Reshaping a minibinder against a deazaflavin-dependent oxidoreductase

An arginine stood out from a helix near the start of the target chain, offering both a greasy stem to lean on and a charged tip for hydrogen bonds. The target was a nitroreductase family deazaflavin-dependent oxidoreductase from Actinomycetes, and the binder was a helical miniprotein of 67 residues. Nothing here was measured: every structure and every effect on binding was a prediction.

Target sequence: MDETARKMIDRLRAEPVEPYADGRPVPRVIDVVGRRSGEPRPFGVNVTALDGRLYVCSATRARDWVRNLVAAGRCRVERDGPGGADTERRPVMVEGNEAARVLATYLPQVEYRDPLLPFAPDAPVEEILPHVGRTAVLRLDPAA

Starting binder: VTKAEKKELAAAYMETRARVAKEEGSPTGALPYDQLRAFVRSEFPKATDAEVTKLSIRLFIVYYPNQ

Structure prediction before any mutation:
């Protein structure tokens, strides 16, 4: 893990925990086993609660944490549960309207500006939907 | 820091990344940790250290390519 990422993760771990609110992205540290190294790989990400489910989003599927989540099929969300307990989750890639709805909720709130995406941060679901194959939206389901 | 100011910060950050990418041949223009914090402080000179940290985390989470 590079030095910049390590420093930012340490800072995020020291921040007060923001509670989930429906539709609002909040930052968390998530831990996942690296697909190539087999080593723990913490990363910082916004988690968006929507309709009783938790989601993480990326503009691209090529990010290491996206690939690691898909490969591992399990992760730990730090300070996610009651009293700030860590929780185990099962990440599942979502597609179609579910993914587009989550992105339409998420992107305007983070003022996302990536020139590689062919739609505005406040684009409606209809404009996002054709491009969900380029993005990643993973639902973080409870571990069984 | 207001929603409008956060929007302006994101726009300024993306402009800075584009400049760094062009001038330094960097594919992403991503700023190292100390430079990201310095950028946030330059945009909000009166921000507290806590505010600078929160804004830096926000930019990092959304835009940093190598996690």
């Amino acid at each position: 893990m590079d030095e910049t990422a390590r420093k930012m993760i340490d800072r995020l771990r020291a921040e007060p925990v923001e509670p989930y609110a429906d539709g609002r992205p909040v930052p968390r540290v998530i831990d996942v086993v690296g697909r190539r190294s087999g080593e723990p790989r913490p990363f910082g990400v916004n988690v968006t609660a929507l309709d009783g489910r938790l989601y993480v989003c990326s503009a691209t599927r090529a990010r290491d944490w996206v690939r690691n989540l898909v490969a591992a099929g399990r992760c730990r969300v730090e300070r996610d549960g009651p009293g700030g307990a860590d929780t185990e989750r099962r990440p599942v890639m979502v597609e179609g309207n579910e993914a587009a709805r989550v992105l339409a909720t998420y992107l305007p709130q983070v003022e996302y500006r990536d020139p590689l995406l062919p739609f505005a941060p406040d684009a409606p679901v209809e404009e996002i939907l054709p491009h969900v194959g380029r993005t990643a939206v993973l639902r973080l389901d409870p571990a069984a | 820091v207001t929603k409008a100011e956060k929007k302006e910060l994101a726009a300024a950050y993306m402009e800075t990344r584009a400049r760094v990418a062009k001038e330094e041949g960097s594919p992403t223009g991503a700023l190292p940790y100390d430079q990201l914090r310095a950028f946030v402080r330059s945009e909000f000179p009166k921000a507290t250290d806590a505010e600078v940290t929160k804004l830096s985390i926000r930019l990092f989470i959304v835009y940093y390519p190598n996690q």

In the starting model, the binder's second and third helices lay against that arginine, Arg11, and its neighbor Met8. The third helix also reached a target strand around Gly44 and the stretch from Gln109 to Tyr112, while the binder's tail met the target's Arg63 and Trp65. Each variant made a substitution in the template, meaning the best design up to that point, and was compared with it.

1. The first variant put valine in place of Thr16, a residue in the binder's first helix with no lasting contact with the target. Compared with the starting design, it produced much tighter predicted binding and became the template. Val16 made no lasting contact either, so the interface offered no direct explanation. Valine has threonine's shape with a methyl instead of a hydroxyl, and it may have suited the binder's own packing better.

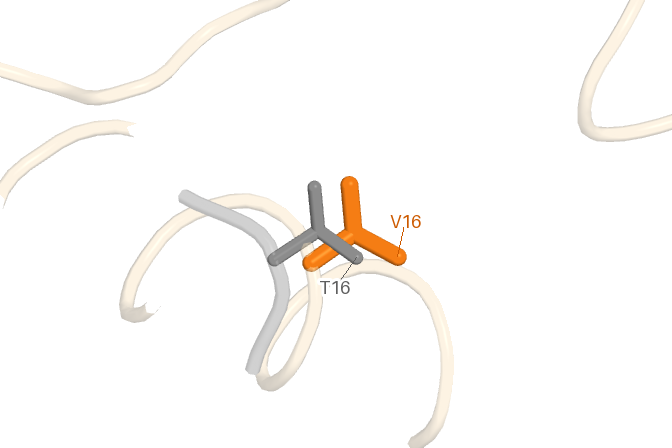
Valine in place of binder Thr16, with old side chains gray and new ones orange; target residues, blue in these close-ups, are too distant to appear here. Here and below, any dashes link polar atoms that lie close in one sampled model; only those that persist from model to model count as bonds in the text.

2. Asparagine went in place of Asp34, which reached from the binder's second helix to form a salt bridge with the target's Lys7. Against the target, this made for a far worse binder in the model. Asn34 held on to nothing, and the binder's neighboring Tyr33 lost its backbone hydrogen bond to the target's Thr4. Since the two side chains are nearly the same size, the missing negative charge was the likely cause.

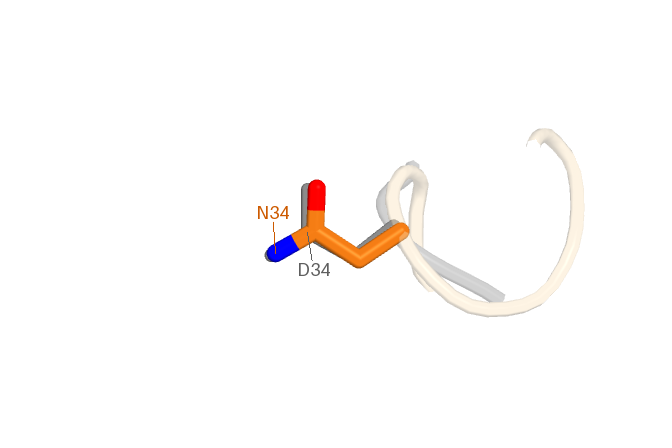
Asparagine in place of binder Asp34, with the old binder laid onto the new pose and no target residue near enough to draw.

3. Near the start of the binder's first helix came valine in place of Lys3, which had no regular partner on the target. The substitution was predicted to be roughly neutral for binding and was not kept. Val3 only grazed the target's Glu111, suggesting that the position lay too far toward the edge to matter much.

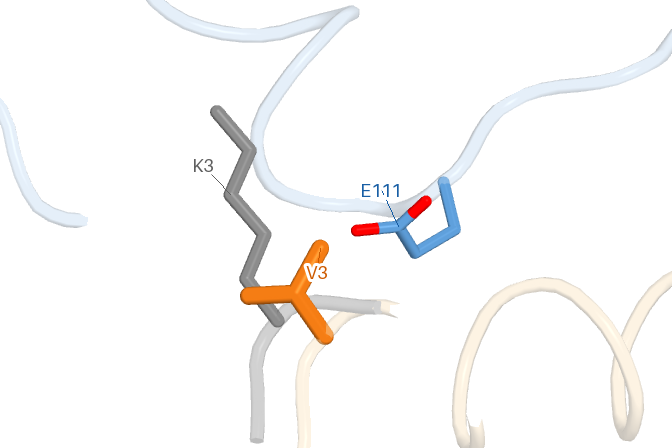
Valine in place of binder Lys3, shown with target Glu111.

4. In the binder's tail, glutamate was tried in place of Pro65, which just brushed the target's Arg63. The computed verdict was strongly unfavorable. The variant could not be placed on the target with confidence, so no new contacts could be read from it. An acid near an arginine might look attractive, but proline restricts the backbone, and that stiffness may have held the neighboring tail residues in position.

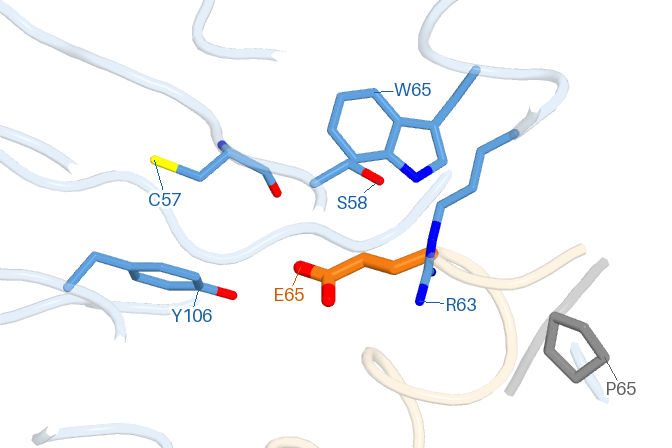
Glutamate in place of binder Pro65, laid onto the earlier design's pose, with target Cys57, Ser58, Arg63, Trp65 and Tyr106.

5. The next variant carried asparagine in place of Gln67, the binder's last residue. The glutamine had rested on the target's Phe43 and Gly44, hydrogen bonded to the Gly44 backbone, and paired its own backbone with that of Trp65. Predicted binding was looser than the template's. Asn67 kept the bond to Gly44 but gave up the packing and the link to Trp65. One carbon shorter, it probably could not satisfy both sides at once.

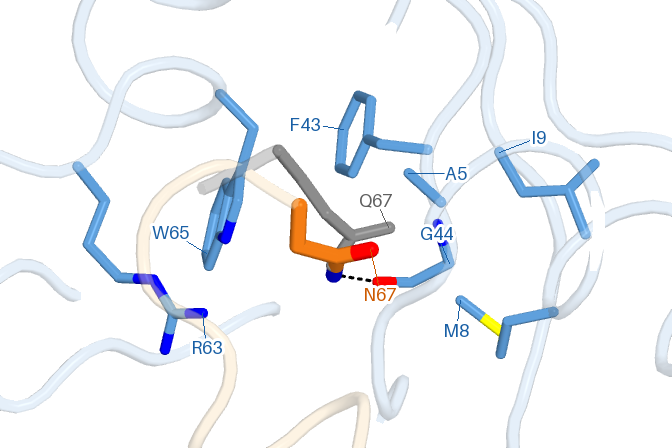
Asparagine in place of binder Gln67, with target residues including Phe43, Gly44, Arg63 and Trp65.

6. Leucine in place of Phe44 altered the loop between the binder's second and third helices, where the ring had no persistent contact with the target. This made for a better predicted binder, and it became the new template alongside Val16. Leu44 also stayed clear of the target. Elsewhere, the binder's Arg58 settled against the target's Val110, while its Val62 and Tyr63 lost hydrogen bonds to the target's Arg63 and Glu111, respectively. That mixed exchange did not explain the gain, though a smaller side chain may have let the helices sit differently.

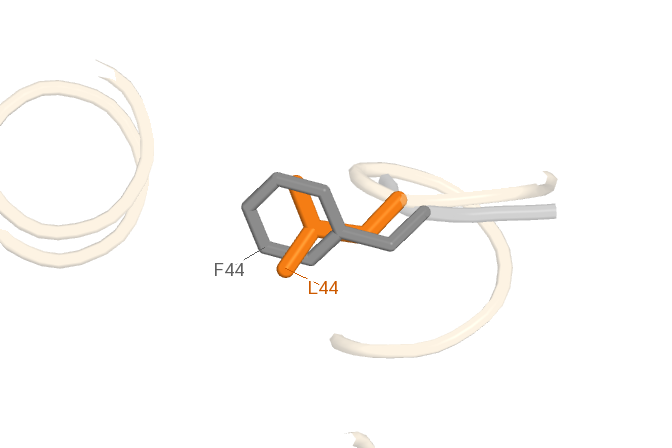
Leucine in place of binder Phe44, with no target residue close enough to show.

7. Glutamine was then put in place of Tyr33. From the binder's second helix, the tyrosine had covered the target's Lys7, Met8 and Arg11, with its backbone hydrogen bonded to Thr4. The substitution was predicted to be highly detrimental to binding. Gln33 still touched Met8 and Arg11 but let go of Lys7 and Thr4, and the salt bridge from the binder's Asp34 disappeared too. A broad ring likely covered the hydrocarbon parts of these long target side chains better than a slender amide could.

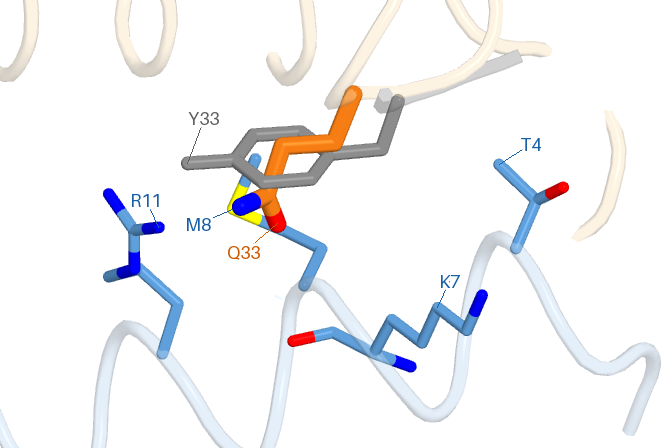
Glutamine in place of binder Tyr33, with target Thr4, Lys7, Met8 and Arg11.

8. On the binder's third helix, glutamine went in place of Thr53, which had hydrogen bonded to the target's Arg11 and nestled against both it and Glu15. The modelled verdict was very unfavorable. Gln53 found a hydrogen bond to Glu15 but abandoned Arg11, and the binder's Tyr33 and Asp34 lost their hold on the target's Lys7. The longer side chain seemed to overshoot a spot that suited a compact hydroxyl.

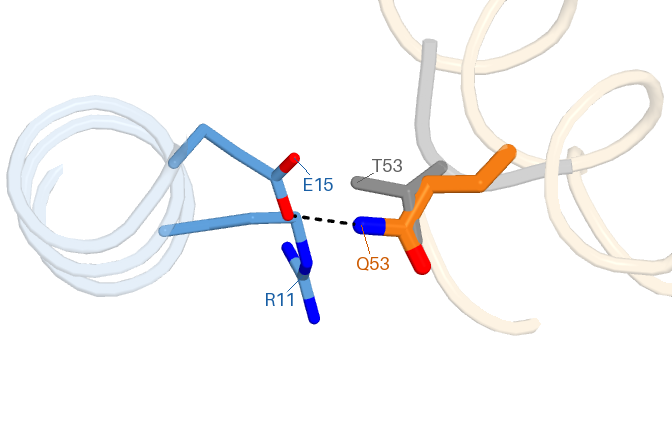
Glutamine in place of binder Thr53, with target Arg11 and Glu15.

9. Further along that helix came threonine in place of Val62, which had sat against the target's Val110 and Tyr112. The result was much looser predicted binding. Thr62 kept that packing and added hydrogen bonds to the target's Asn46 and, through its backbone, Arg63. However, the binder's Thr53 came away from the target's Arg11, and its Arg17 lost a salt bridge with the target's Asp114. Burying a hydroxyl in a greasy spot may have cost more than the new bonds repaid.

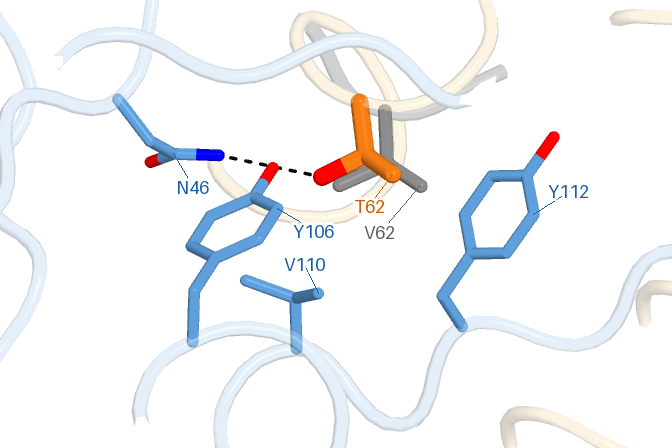
Threonine in place of binder Val62, with target Asn46, Tyr106, Val110 and Tyr112.

10. Glutamine in place of Arg37 removed a positive charge from the binder's second helix that had sat close to the target's equally positive Arg11. In the prediction, this made for an essentially unchanged binder, and the template stayed. Gln37 hydrogen bonded to Arg11, while a backbone bond to the target's Arg63 passed from the binder's Tyr64 to its Val62. The apparent repulsion may have been mild to begin with, perhaps screened by water.

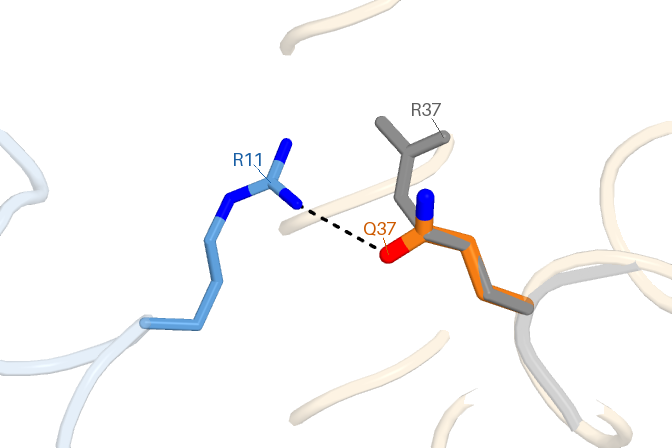
Glutamine in place of binder Arg37, with target Arg11.

11. Back at the binder's tip, arginine was tried in place of Gln67, the link to the target's Phe43, Gly44 and Trp65. It was predicted to be severely detrimental to binding. Arg67 lost those contacts and paired its backbone with the target's Asp64 instead. The whole binder shifted, bringing its Ala10 and Ala11 against the target's Glu111. Together with the asparagine result, this suggested a niche fitted to glutamine's length and neutral amide.

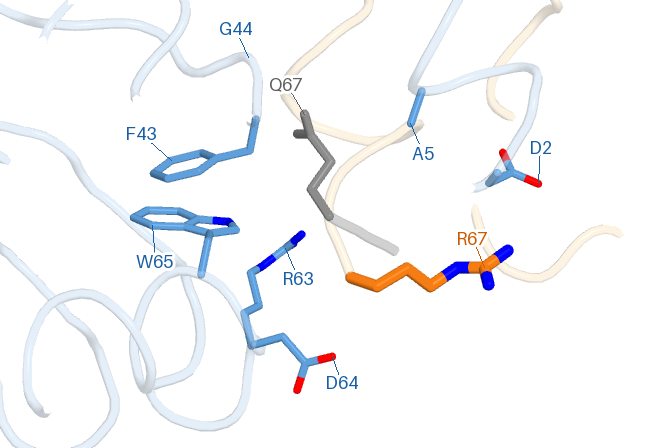
Arginine in place of binder Gln67, with target residues including Phe43, Gly44, Asp64 and Trp65.

12. Valine in place of Phe60 shrank a side chain on the binder's third helix that had lain across the target's Thr4, Ala5 and Met8. The computed verdict was unfavorable. Val60 still met Thr4 and Met8 but no longer reached Ala5, and the binder's Thr53 stopped packing on the target's Arg11. Valine preserved the greasy character but probably left part of this patch uncovered.

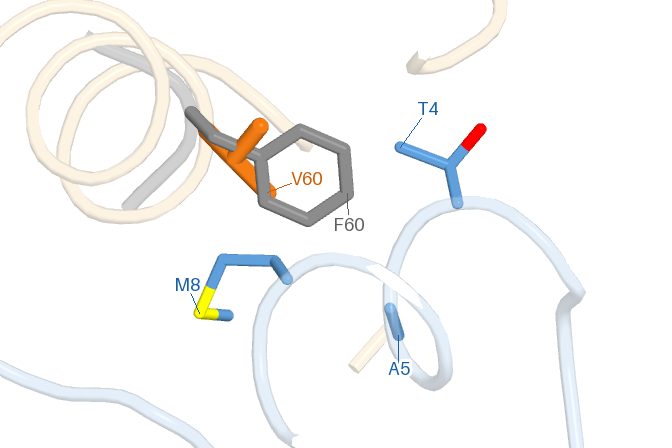
Valine in place of binder Phe60, with target Thr4, Ala5 and Met8.

13. Lysine went in place of Arg37, keeping the binder's positive charge beside the target's Arg11. This produced far looser predicted binding. Lys37 had no stable contact, the binder's Asp34 picked up a salt bridge with Arg11, and its Tyr33 slipped off the target's Thr4 and Lys7. Charge alone could not explain this, since arginine and neutral glutamine had fared alike. Their flat, hydrogen-bonding ends may have sat beside Arg11 more comfortably than lysine's concentrated charge.

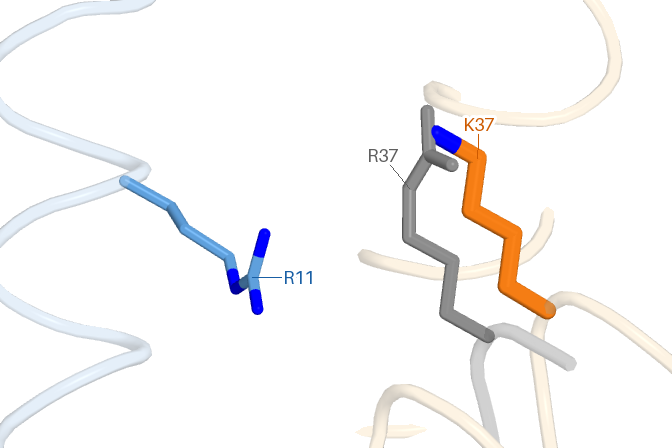
Lysine in place of binder Arg37, with target Arg11.

14. At the end of the binder's third helix, leucine was put in place of Tyr63. The tyrosine had leaned on the target's Tyr112 and Asp114 and hydrogen bonded to the backbone of Arg113. The substitution made for a much worse modelled binder. Leu63 only skimmed that loop, and the binder's Met14 and Arg17 lost their contacts with it as well. Leucine had neither the reach nor the hydroxyl that this partly polar surface seemed to need.

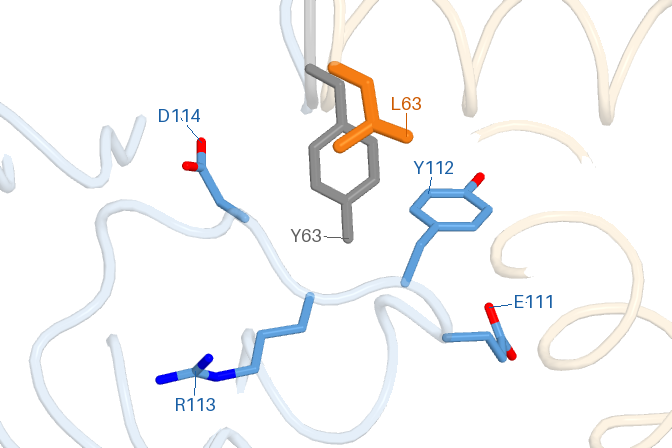
Leucine in place of binder Tyr63, with target Glu111, Tyr112, Arg113 and Asp114.

15. Arginine in place of Lys54 changed a residue on the binder's third helix that formed a salt bridge with the target's Glu18, close to its Arg24. The substitution was predicted to be very detrimental to binding. Arg54 hardly reached Glu18, and the binder's Tyr33 and Arg17 lost contacts further away. The bulkier head may have fitted poorly between the target's acid and its arginine, although the local change did not fully explain so large a drop.

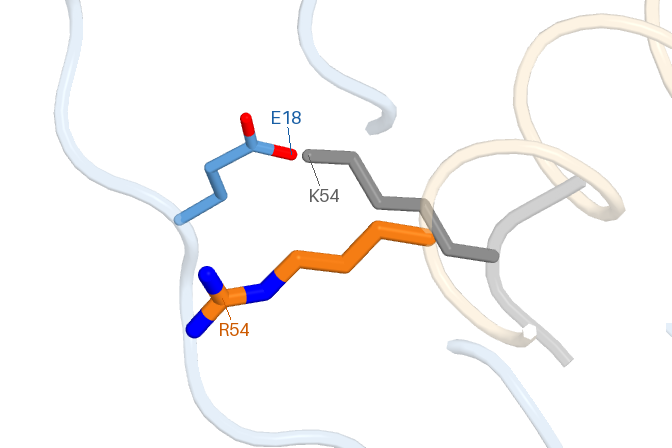
Arginine in place of binder Lys54, with target Glu18.

16. Arginine in place of Asp34 reversed the charge on the binder's salt-bridge partner for the target's Lys7. The predicted verdict was heavily unfavorable. Arg34 found no lasting partner, and the binder's Tyr33 again lost its bond to the target's Thr4. A new salt bridge between the binder's Arg58 and the target's Glu18 did not compensate. As with asparagine, the simplest reading was that this position needed a negative charge.

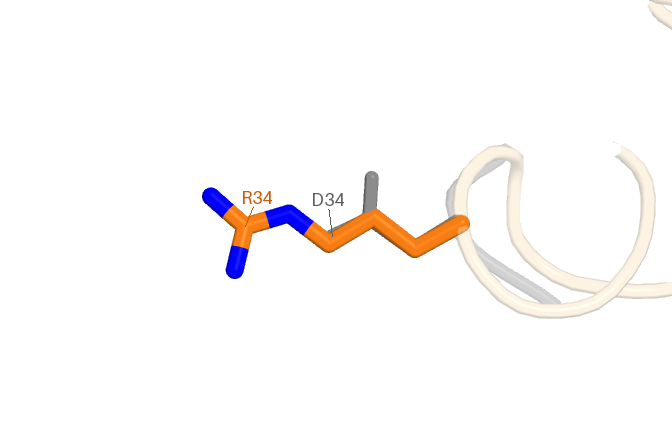
Arginine in place of binder Asp34, with the old binder laid onto the new pose and no target residue in drawing range.

The best design overall was the sixth variant, with valine in place of Thr16 and leucine in place of Phe44. Its interface was modelled with confidence, and it was predicted to bind far better than the starting design.

Final binder: VTKAEKKELAAAYMEVRARVAKEEGSPTGALPYDQLRAFVRSELPKATDAEVTKLSIRLFIVYYPNQ

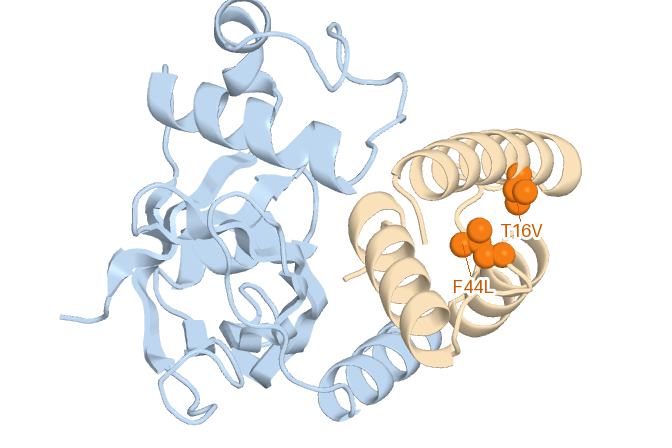
The final complex, with the target pale blue, the binder pale orange and the substituted Val16 and Leu44 side chains as orange spheres.

Along the target's first helix, the predictions favored broad aromatic cover: binder Tyr33 over Lys7, Met8 and Arg11, and binder Phe60 over Thr4, Ala5 and Met8. Around them, they favored an acid at binder position 34 for Lys7, a compact threonine at 53 for Arg11, and lysine at 54 for Glu18. Position 37 accepted arginine or glutamine, but not lysine. The binder's Ile57 and Ile61 also packed against the target's Met8, but were never varied.

Toward the binder's end, the models preferred a nonpolar valine at 62 against the target's Val110 and Tyr112, tyrosine at 63 for the loop through Asp114, proline at 65, and glutamine at 67 beside the target's Gly44 and Trp65. They argued against shrinking the aromatic residues, removing the acid, or trading a snug fit for an extra hydrogen bond. Even similar side chains were often poor substitutes at the interface. The predicted gains came from leaving those contact residues in place and using valine at 16 and leucine at 44, where neither held the target directly.